Tuning an antibody against a bacterial nucleotidyltransferase domain-containing protein

The starting design is an antibody Fv, with a heavy chain (HC) and a light chain (LC), set against a largely helical face of a bacterial nucleotidyltransferase domain-containing protein. All structures and outcomes here are computed predictions of the interface, not measurements.

Target: MSAVSTTQLASRPAEVVREVARLAKEIFGQDVEVLWFGSWPRERARPHSDLDVAISAGRPIPPDKMGLLRDAVGEVPTLYEVDLVDLHAVGDRLKTEILRHGVRL

Starting design: VH: EVQLVQSGAEVKKPGESLKISCKGSGYTFNDYWIGWVRQMPGEGLEWLGIIYSKSSGTKYSPSFQGQVTISVDKSINTAYLHWSSLKASDTAMYFCARRRRVLSSPVTYVYFFDPWGQGTLVTVSS VL: EIQMTQSPSTLSASVGDRVTITCRASQSISSNLAWYQQKPGKAPKLLIYKASTLQSGVPSRFSASGSGTEFTLTISGLQPDDFATYYCQQNSYATSAFGQGTKVEIK

Folding the sequences together gives this model.
């Protein structure tokens, strides 16, 4: 179960990753899945920890399409670094970890 | 003064290629997207697509995908609209426009076009 | 993709009239809507952005409201310079759509 508390959903990191998810769905289609993973959803983040976001489009995303998302995310007005991951382009161990523990956005 | 200046009117025949231009000045060209808009005679505005000047990242309207190519040469602050083979139905006025943005929330922008180029009339006839 | 529907297509009015133009989006676009004025042979000119914010230099007789799917542009006290065609536009980060336009003509 990857539920996120109401307090986490209201935080600035959560606002940023929700905007990233909105942009991803706009660029890749509304059916794409976006997962927030890493230290923030596990409540182990330090104040400057990166935001880790995975995109699942059902197949590897072409580099030019991922480039559109990276450009969009770079324009989001935030001091956080956002690390974008293509779920279908990572190793099986990381993919399994993201699917098990990621928070669906 | 922020300006977009487009290349002059074109009279072409079906099957010919064409590249029209849109030169930006008075702002940091690479920081903005440039959109292209078509207006057929007596008709409304149609969005063709948009390009990010910095990365050349491009998105087309589904209706025009594969019919035109949008590109930039950022060394001369110029965007282009290119046809490899013109059709009579390509006869129209073509505008470029710079996309601006403002915040609507701490993390979200809204977008709009300002300024517009003056337009390039393309006439394709036998 | 999002479709924008304007009404009416043509509107006849006299100087001094109050006119209202409506734009409807096929799905919610929040406040991501702009209005443009276009005169024959000229490029469109921005009037309103973010649904209701008046662009600098645009006369205060222009106003606009709406969010979500329903938007209006109002001209209070129509002037000779206002006879033109008006377009709404939605923009997302990487896509855009225009309404079909509303031509405001002299009655």
């Amino acid at each position: 179960m990857s539920a996120v508390s109401t307090t986490q959903l209201a935080s600035r990191p959560a606002e940023v990753v929700r905007e990233v998810a909105r942009l991803a769905k706009e660029i890749f289609g509304q059916d794409v899945e976006v997962l927030w993973f890493g230290s923030w959803p596990r409540e182990r983040a330090r104040p400057h920890s990166d935001l880790d976001v995975a995109i699942s489009a059902g197949r590897p995303i072409p580099p030019d399409k991922m480039g559109l998302l990276r450009d969009a995310v770079g324009e989001v007005p935030t001091l956080y670094e956002v690390d974008l991951v293509d779920l279908h382009a990572v190793g099986d161990r990381l993919k399994t970890e993201i699917l098990r523990h990621g928070v669906r956005l | 003064e922020v300006q977009l200046v487009q290349s002059g009117a074109e009279v072409k025949k079906p099957g010919e290629s064409l590249k029209i231009s849109c030169k930006g000045s008075g702002y940091t060209f690479n920081d903005y997207w440039i959109g292209w808009v078509r207006q057929m005679p007596g008709e409304g505005l149609e969005w063709l697509g948009i390009i990010y000047s910095k990365s050349s990242g491009t998105k087309y309207s589904p209706s025009f995908q594969g019919q035109v190519t949008i590109s930039v040469d950022k060394s001369i602050n110029t965007a282009y609209l290119h046809w490899s083979s013109l059709k009579a139905s390509d006869t129209a006025m073509y505008f470029c426009a710079r996309r601006r943005r403002v915040l609507s929330s701490p993390v979200t922008y809204v977008y709009f076009f300002d300024p517009w180029g003056q337009g390039t009339l393309v006439t394709v006839s036998s | 993709e999002i479709q924008m529907t304007q009404s009416p297509s043509t509107l006849s009015a006299s100087v001094g009239d109050r006119v209202t133009i409506t734009c409807r989006a096929s799905q919610s676009i929040s406040s991501n809507l702009a209005w443009y004025q276009q005169k024959p042979g000229k490029a469109p000119k921005l009037l309103i952005y973010k649904a209701s914010t008046l662009q600098s230099g645009v006369p205060s007789r222009f106003s606009a409201s709406g969010s979500g799917t329903e938007f209006t542009l109002t001209i209070s006290g129509l002037q000779p310079d206002d006879f033109a065609t008006y377009y709404c536009q939605q923009n997302s980060y990487a896509t855009s759509a225009f309404g079909q336009g509303t031509k405001v003509e002299i009655k």

Numbering runs sequentially along each chain, not by an antibody scheme. Binder residues carry HC or LC, and the rest belong to the target.

CDR-H3 makes many of the contacts. HC R101 forms a salt bridge with E75, HC L103 and HC Y109 rest on P77, HC V107 lies against E15 and E19, and HC T108 hydrogen-bonds to E19. In CDR-H2, HC S55 hydrogen-bonds to D71, while HC K59 sits near the like-charged K65. CDR-L3 holds E26 through LC S92 and the backbones of LC Y93 and LC A94. LC Y93 also packs against L23, A72 and E75. This design is the first incumbent, the running best on which each new design is built.

1. What does LC A94→N do in CDR-L3? Result: it underperforms the incumbent in silico. The alanine's backbone hydrogen bond to E26 disappears, as does the bond from LC S92, and the asparagine only grazes L68. A polar amide seems a poor match for this greasy neighbor.

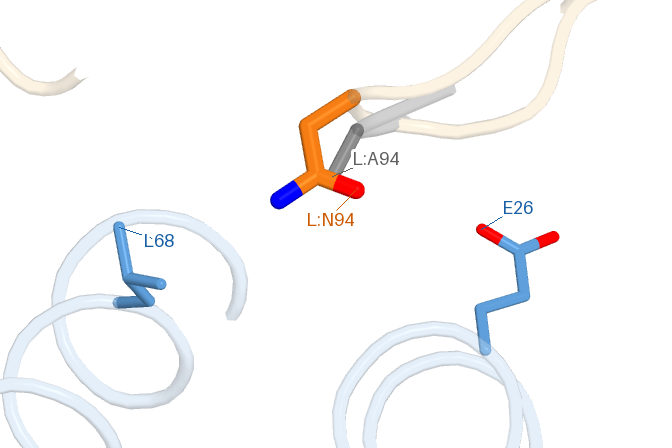
LC A94→N near target E26 and L68, with the old side chain gray, the new one orange and target residues blue. Each close-up shows one of several predicted models, with close polar atoms joined by dashes; some don't hold up in repeat predictions, and the text doesn't count them.

2. How does LC S92→R fare? Result: predicted affinity is much lower. The serine packs against E26 and hydrogen-bonds to it, whereas the arginine design has no reliable pose. Pairing arginine with glutamate sounds attractive, but the long side chain may not fit here.

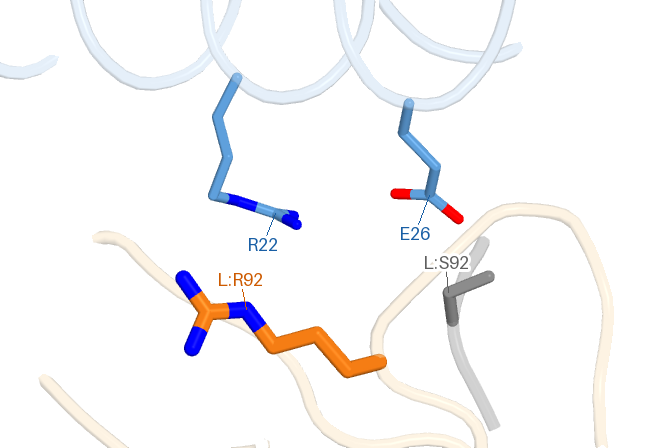
LC S92→R overlaid on the earlier pose, with target R22 and E26.

3. And LC S92→H at the same spot? Result: this design also underperforms by a wide margin in silico. The model cannot place it with confidence, so there are no new contacts to read. Histidine can hydrogen-bond too, but its ring probably cannot copy the approach of a small hydroxyl to E26.

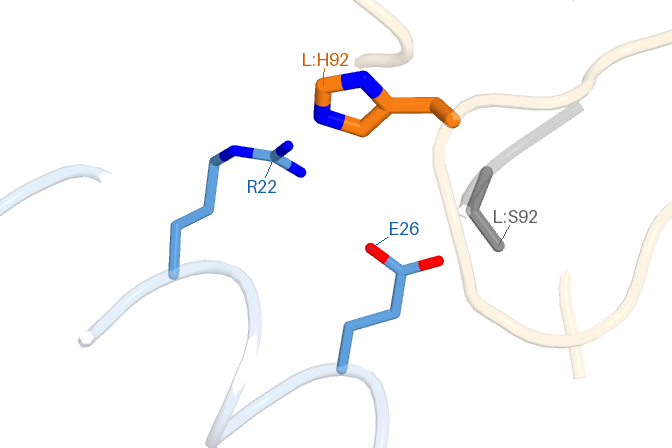
LC S92→H laid onto the earlier pose, beside target R22 and E26.

4. What happens with HC T108→P in CDR-H3? Result: predicted affinity falls sharply. Threonine both packs on E19 and hydrogen-bonds to it, and with proline no dependable pose emerges. Proline has neither a hydroxyl nor a backbone NH to donate, and it may also bend the loop.

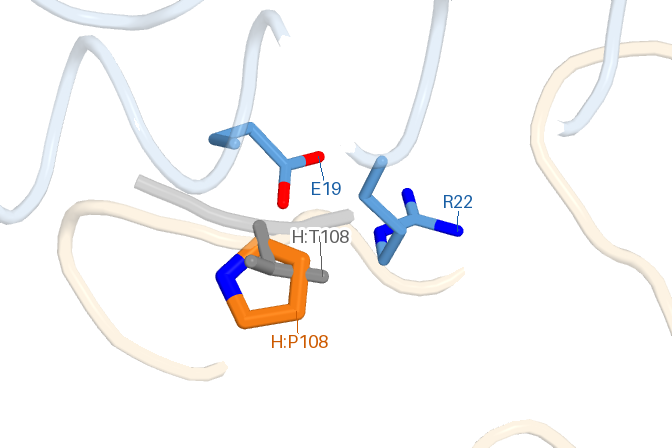
HC T108→P with target E19 and R22.

5. How does HC L103→F compare? Result: it falls far behind the incumbent in silico. Leucine sits against P77, in a target loop, while the phenylalanine design's placement is uncertain. Both side chains are hydrophobic, so shape or size may matter, though the contacts cannot settle it.

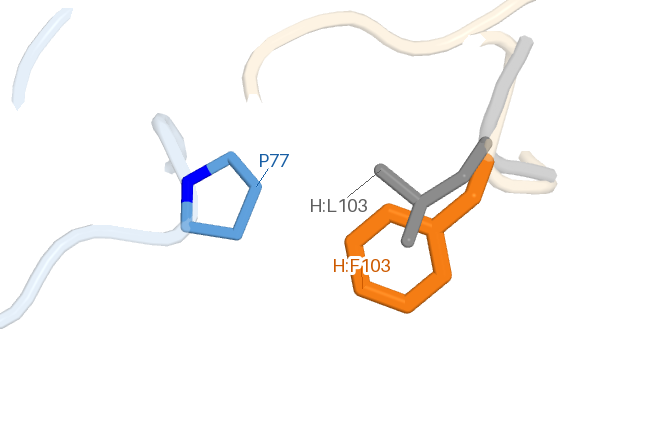
HC L103→F next to target P77.

6. What about LC A94→L? Result: predicted affinity is higher, and this design becomes the incumbent. Leucine keeps the backbone bond to E26 and adds packing against I27 and L68, a hydrophobic patch that alanine appears too short to reach. Elsewhere, HC W33 gains a hydrogen bond to E75, and HC Y109 packs on E75 and bonds to its backbone.

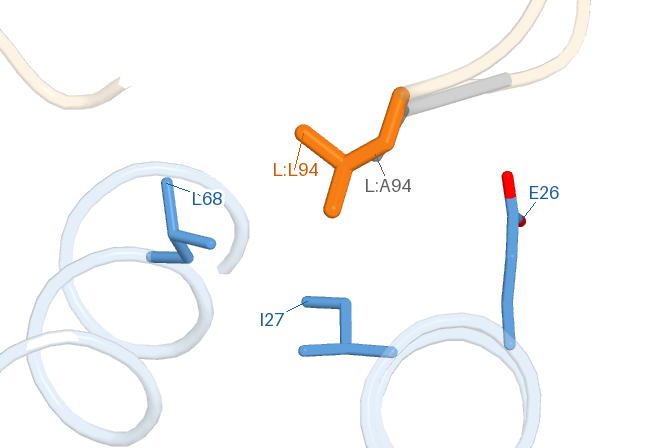
LC A94→L among target E26, I27 and L68.

7. What does the neighboring LC T95→S do? Result: predicted affinity is essentially unchanged, and the incumbent stays. Neither threonine nor serine makes lasting contact with the target. The bond from HC W33 to E75 drops out, which suggests it contributes little.

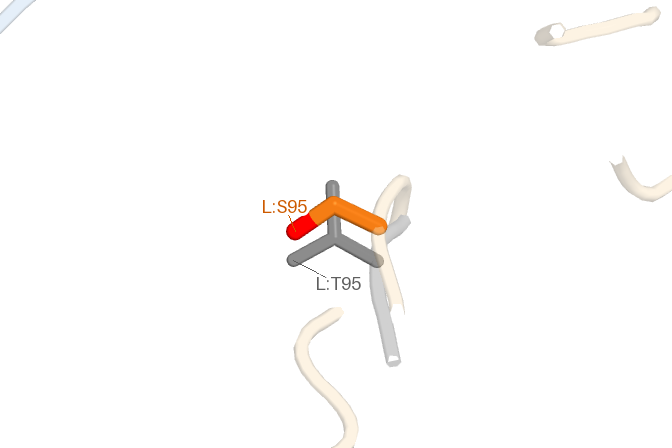
LC T95→S, with no target residue close enough to draw.

8. How do HC P106→G/HC T108→S/LC S92→D fare together? Result: the design greatly underperforms in silico. HC G106 skims E15, where proline skimmed R12 and P77. HC S108 keeps the bond to E19 but loses threonine's packing. LC D92 trades a hydrogen bond to E26 for contact between two negative charges. HC V107 gains V76 and P77, while LC L94 loses L68. Repulsion is a plausible cause, as is a looser loop, but the substitutions cannot be separated.

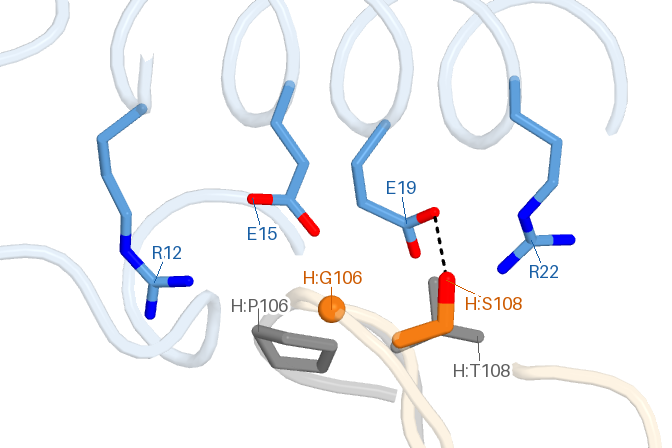
HC T108→S/HC P106→G with target R12, E15, E19 and R22.

9. What comes of HC T28→K/HC T58→S/HC R100→G? Result: the design outperforms the incumbent in silico, and all three substitutions carry forward. HC positions 28 and 100 have no steady target contact before or after, and HC position 58 only brushes L68 either way. HC V107 picks up V76, and HC W33 loses its bond to E75. The contacts do not explain the gain well, and no single substitution can take the credit.

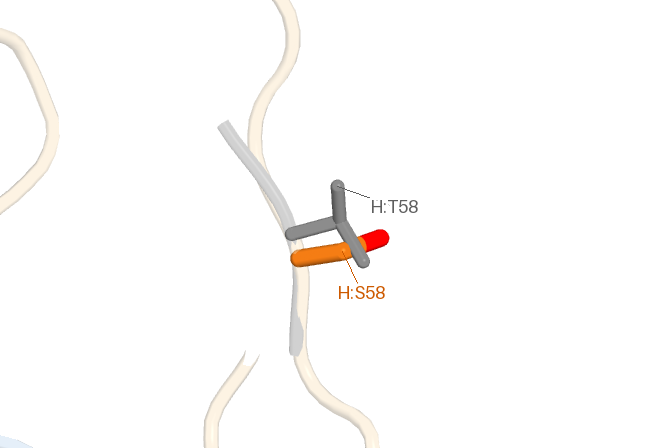
HC T58→S, with no target residue near enough to show.

10. How about HC D31→S/HC Y52→H/HC P106→L? Result: predicted affinity is lower. HC S31 gives up the aspartate's faint contact with E75. In CDR-H2, tyrosine's packing on D71 gives way to a histidine that merely grazes E75. HC L106 stays at the fringe of R12, E15 and P77, just as proline did. The lost D71 packing is the clearest change, though it is not tested alone.

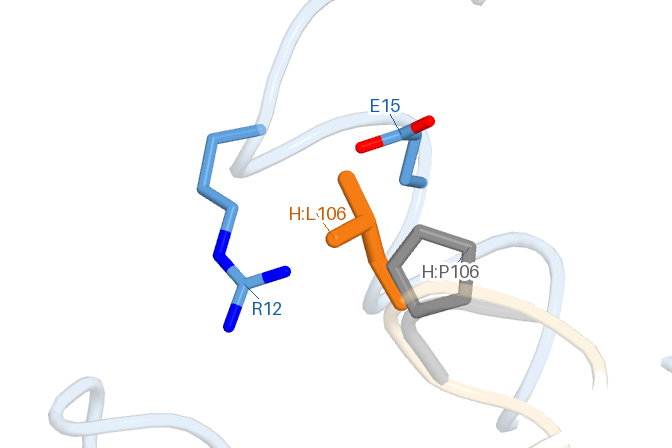
HC P106→L near target R12 and E15.

11. What is the effect of HC R101→Y? Result: a large drop in predicted affinity. Arginine's salt bridge with E75 is something neutral tyrosine cannot supply, and the new design finds no trustworthy pose. That charge pair likely helps anchor CDR-H3.

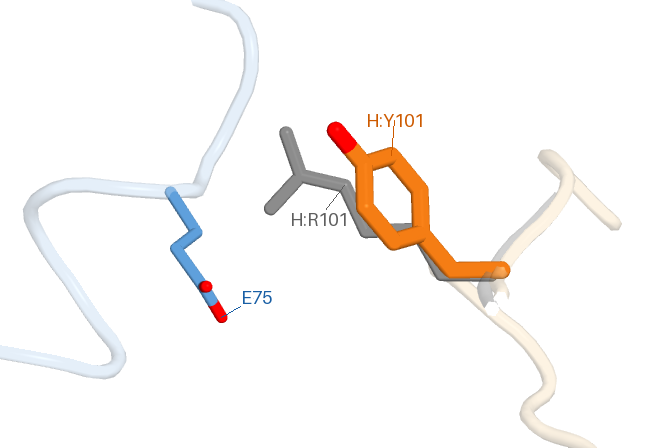
HC R101→Y overlaid on the earlier pose, with target E75.

12. How does LC S92→H behave in the current incumbent? Result: it underperforms in silico, though less severely than in design 3. Here the serine touches E26 only lightly, and histidine makes no steady contact at all. The heavy chain's contacts shift too. HC W33 engages D71 and E75, and HC R99 forms a salt bridge with E75, while HC V107 loses V76 and HC Y109 loses its bond to the E75 backbone. The new contacts apparently do not make up for the changed fit.

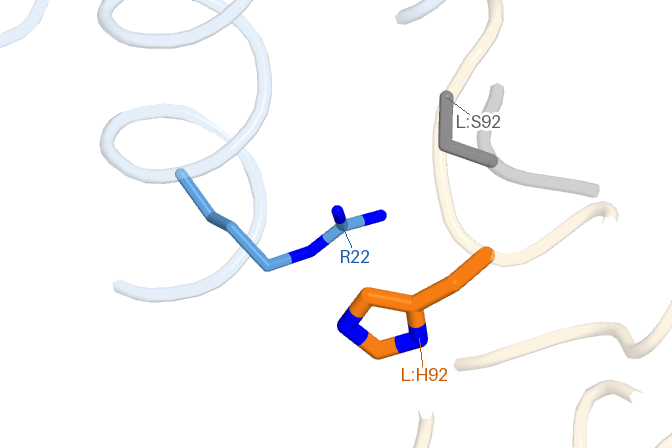
LC S92→H near target R22, with the old binder laid onto the new pose.

13. What if LC L94→A restores the original residue? Result: predicted affinity goes down. The packing on I27 and L68 vanishes, leaving alanine with only a glancing contact to E26. This mirrors design 6 and supports the idea that leucine helps by covering the hydrophobic patch.

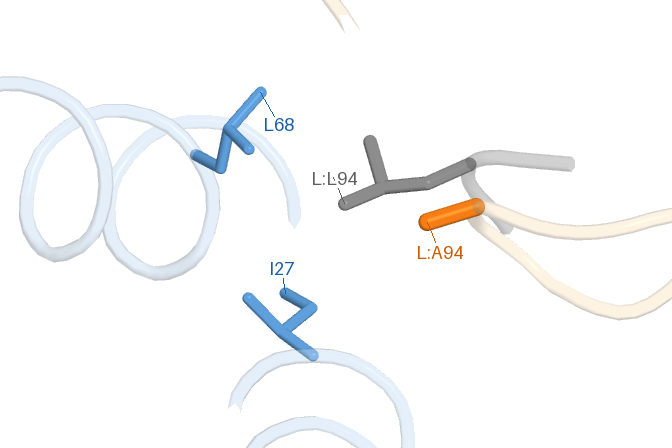
LC L94→A with target I27 and L68.

14. What does LC Y93→M bring? Result: it outperforms the incumbent in silico and takes its place. In the incumbent, tyrosine packs on L23, I27 and A72 and hydrogen-bonds to the A72 backbone. Methionine keeps L23 and A72, gives up the other two contacts, and bonds to E26 through its own backbone. A flexible, nonpolar side chain may settle between the target's helices more easily, letting the loop approach E26.

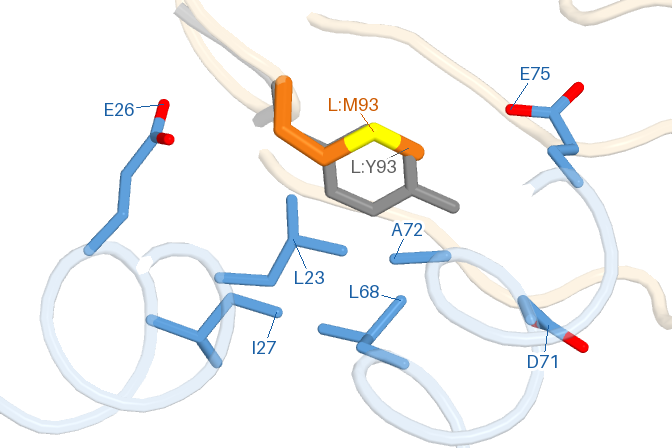
LC Y93→M surrounded by target L23, E26, I27, L68, D71, A72 and E75.

15. How do HC L103→F/HC T108→I/LC L94→F perform as a set? Result: predicted affinity is far lower. HC F103 packs on P77 as leucine did. HC I108 still lies against E19 but lacks threonine's hydrogen bond. LC F94 keeps I27 and L68, adds packing on E26 and A72, and makes a backbone bond to E26. Meanwhile, HC R101 loses its packing on E75, and HC V107 loses E19 and V76. Extra bulk may unseat CDR-H3. HC L103→F also fared badly alone, but the blame here cannot be divided.

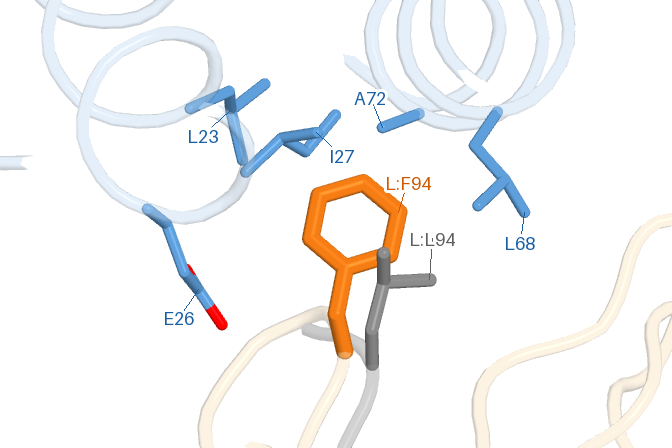
LC L94→F among target L23, E26, I27, L68 and A72.

The best design overall is design 14, which carries HC T28→K/HC T58→S/HC R100→G/LC Y93→M/LC A94→L. Its predicted affinity is far higher than the starting design's, and its interface is modelled with confidence.

Final design: VH: EVQLVQSGAEVKKPGESLKISCKGSGYKFNDYWIGWVRQMPGEGLEWLGIIYSKSSGSKYSPSFQGQVTISVDKSINTAYLHWSSLKASDTAMYFCARRGRVLSSPVTYVYFFDPWGQGTLVTVSS VL: EIQMTQSPSTLSASVGDRVTITCRASQSISSNLAWYQQKPGKAPKLLIYKASTLQSGVPSRFSASGSGTEFTLTISGLQPDDFATYYCQQNSMLTSAFGQGTKVEIK

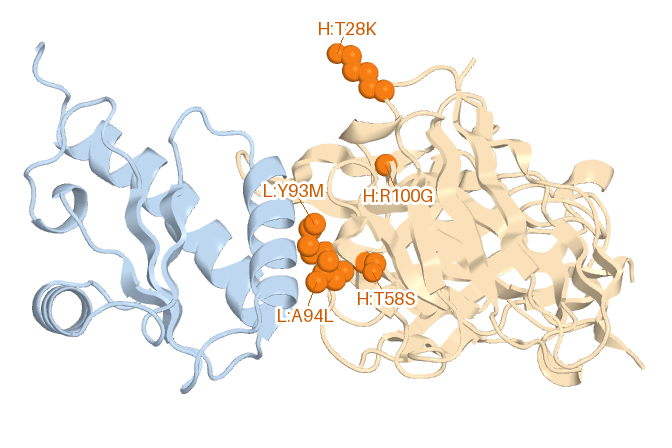
The whole final complex, with the target pale blue, the binder pale orange and side chains that differ from the start as orange spheres.

So what does this target want? The predictions favor nonpolar side chains on its hydrophobic patch: methionine at LC 93 against L23 and A72, and leucine at LC 94 against I27 and L68. Around that patch, they favor well-fitted partners for the acidic residues: a small hydroxyl at LC 92 for E26, threonine at HC 108 for E19 and a positive arginine at HC 101 for E75. HC Y52 and HC S55 meet D71, while HC L103, HC V107 and HC Y109 cover V76 and P77.

The predictions argue against bulky residues at LC 92, alanine or asparagine at LC 94, phenylalanine at HC 103, proline at HC 108 and losing the charge at HC 101. More tentatively, since these come only in combinations, they disfavor an acid facing E26 and removing the hydroxyl that meets E19.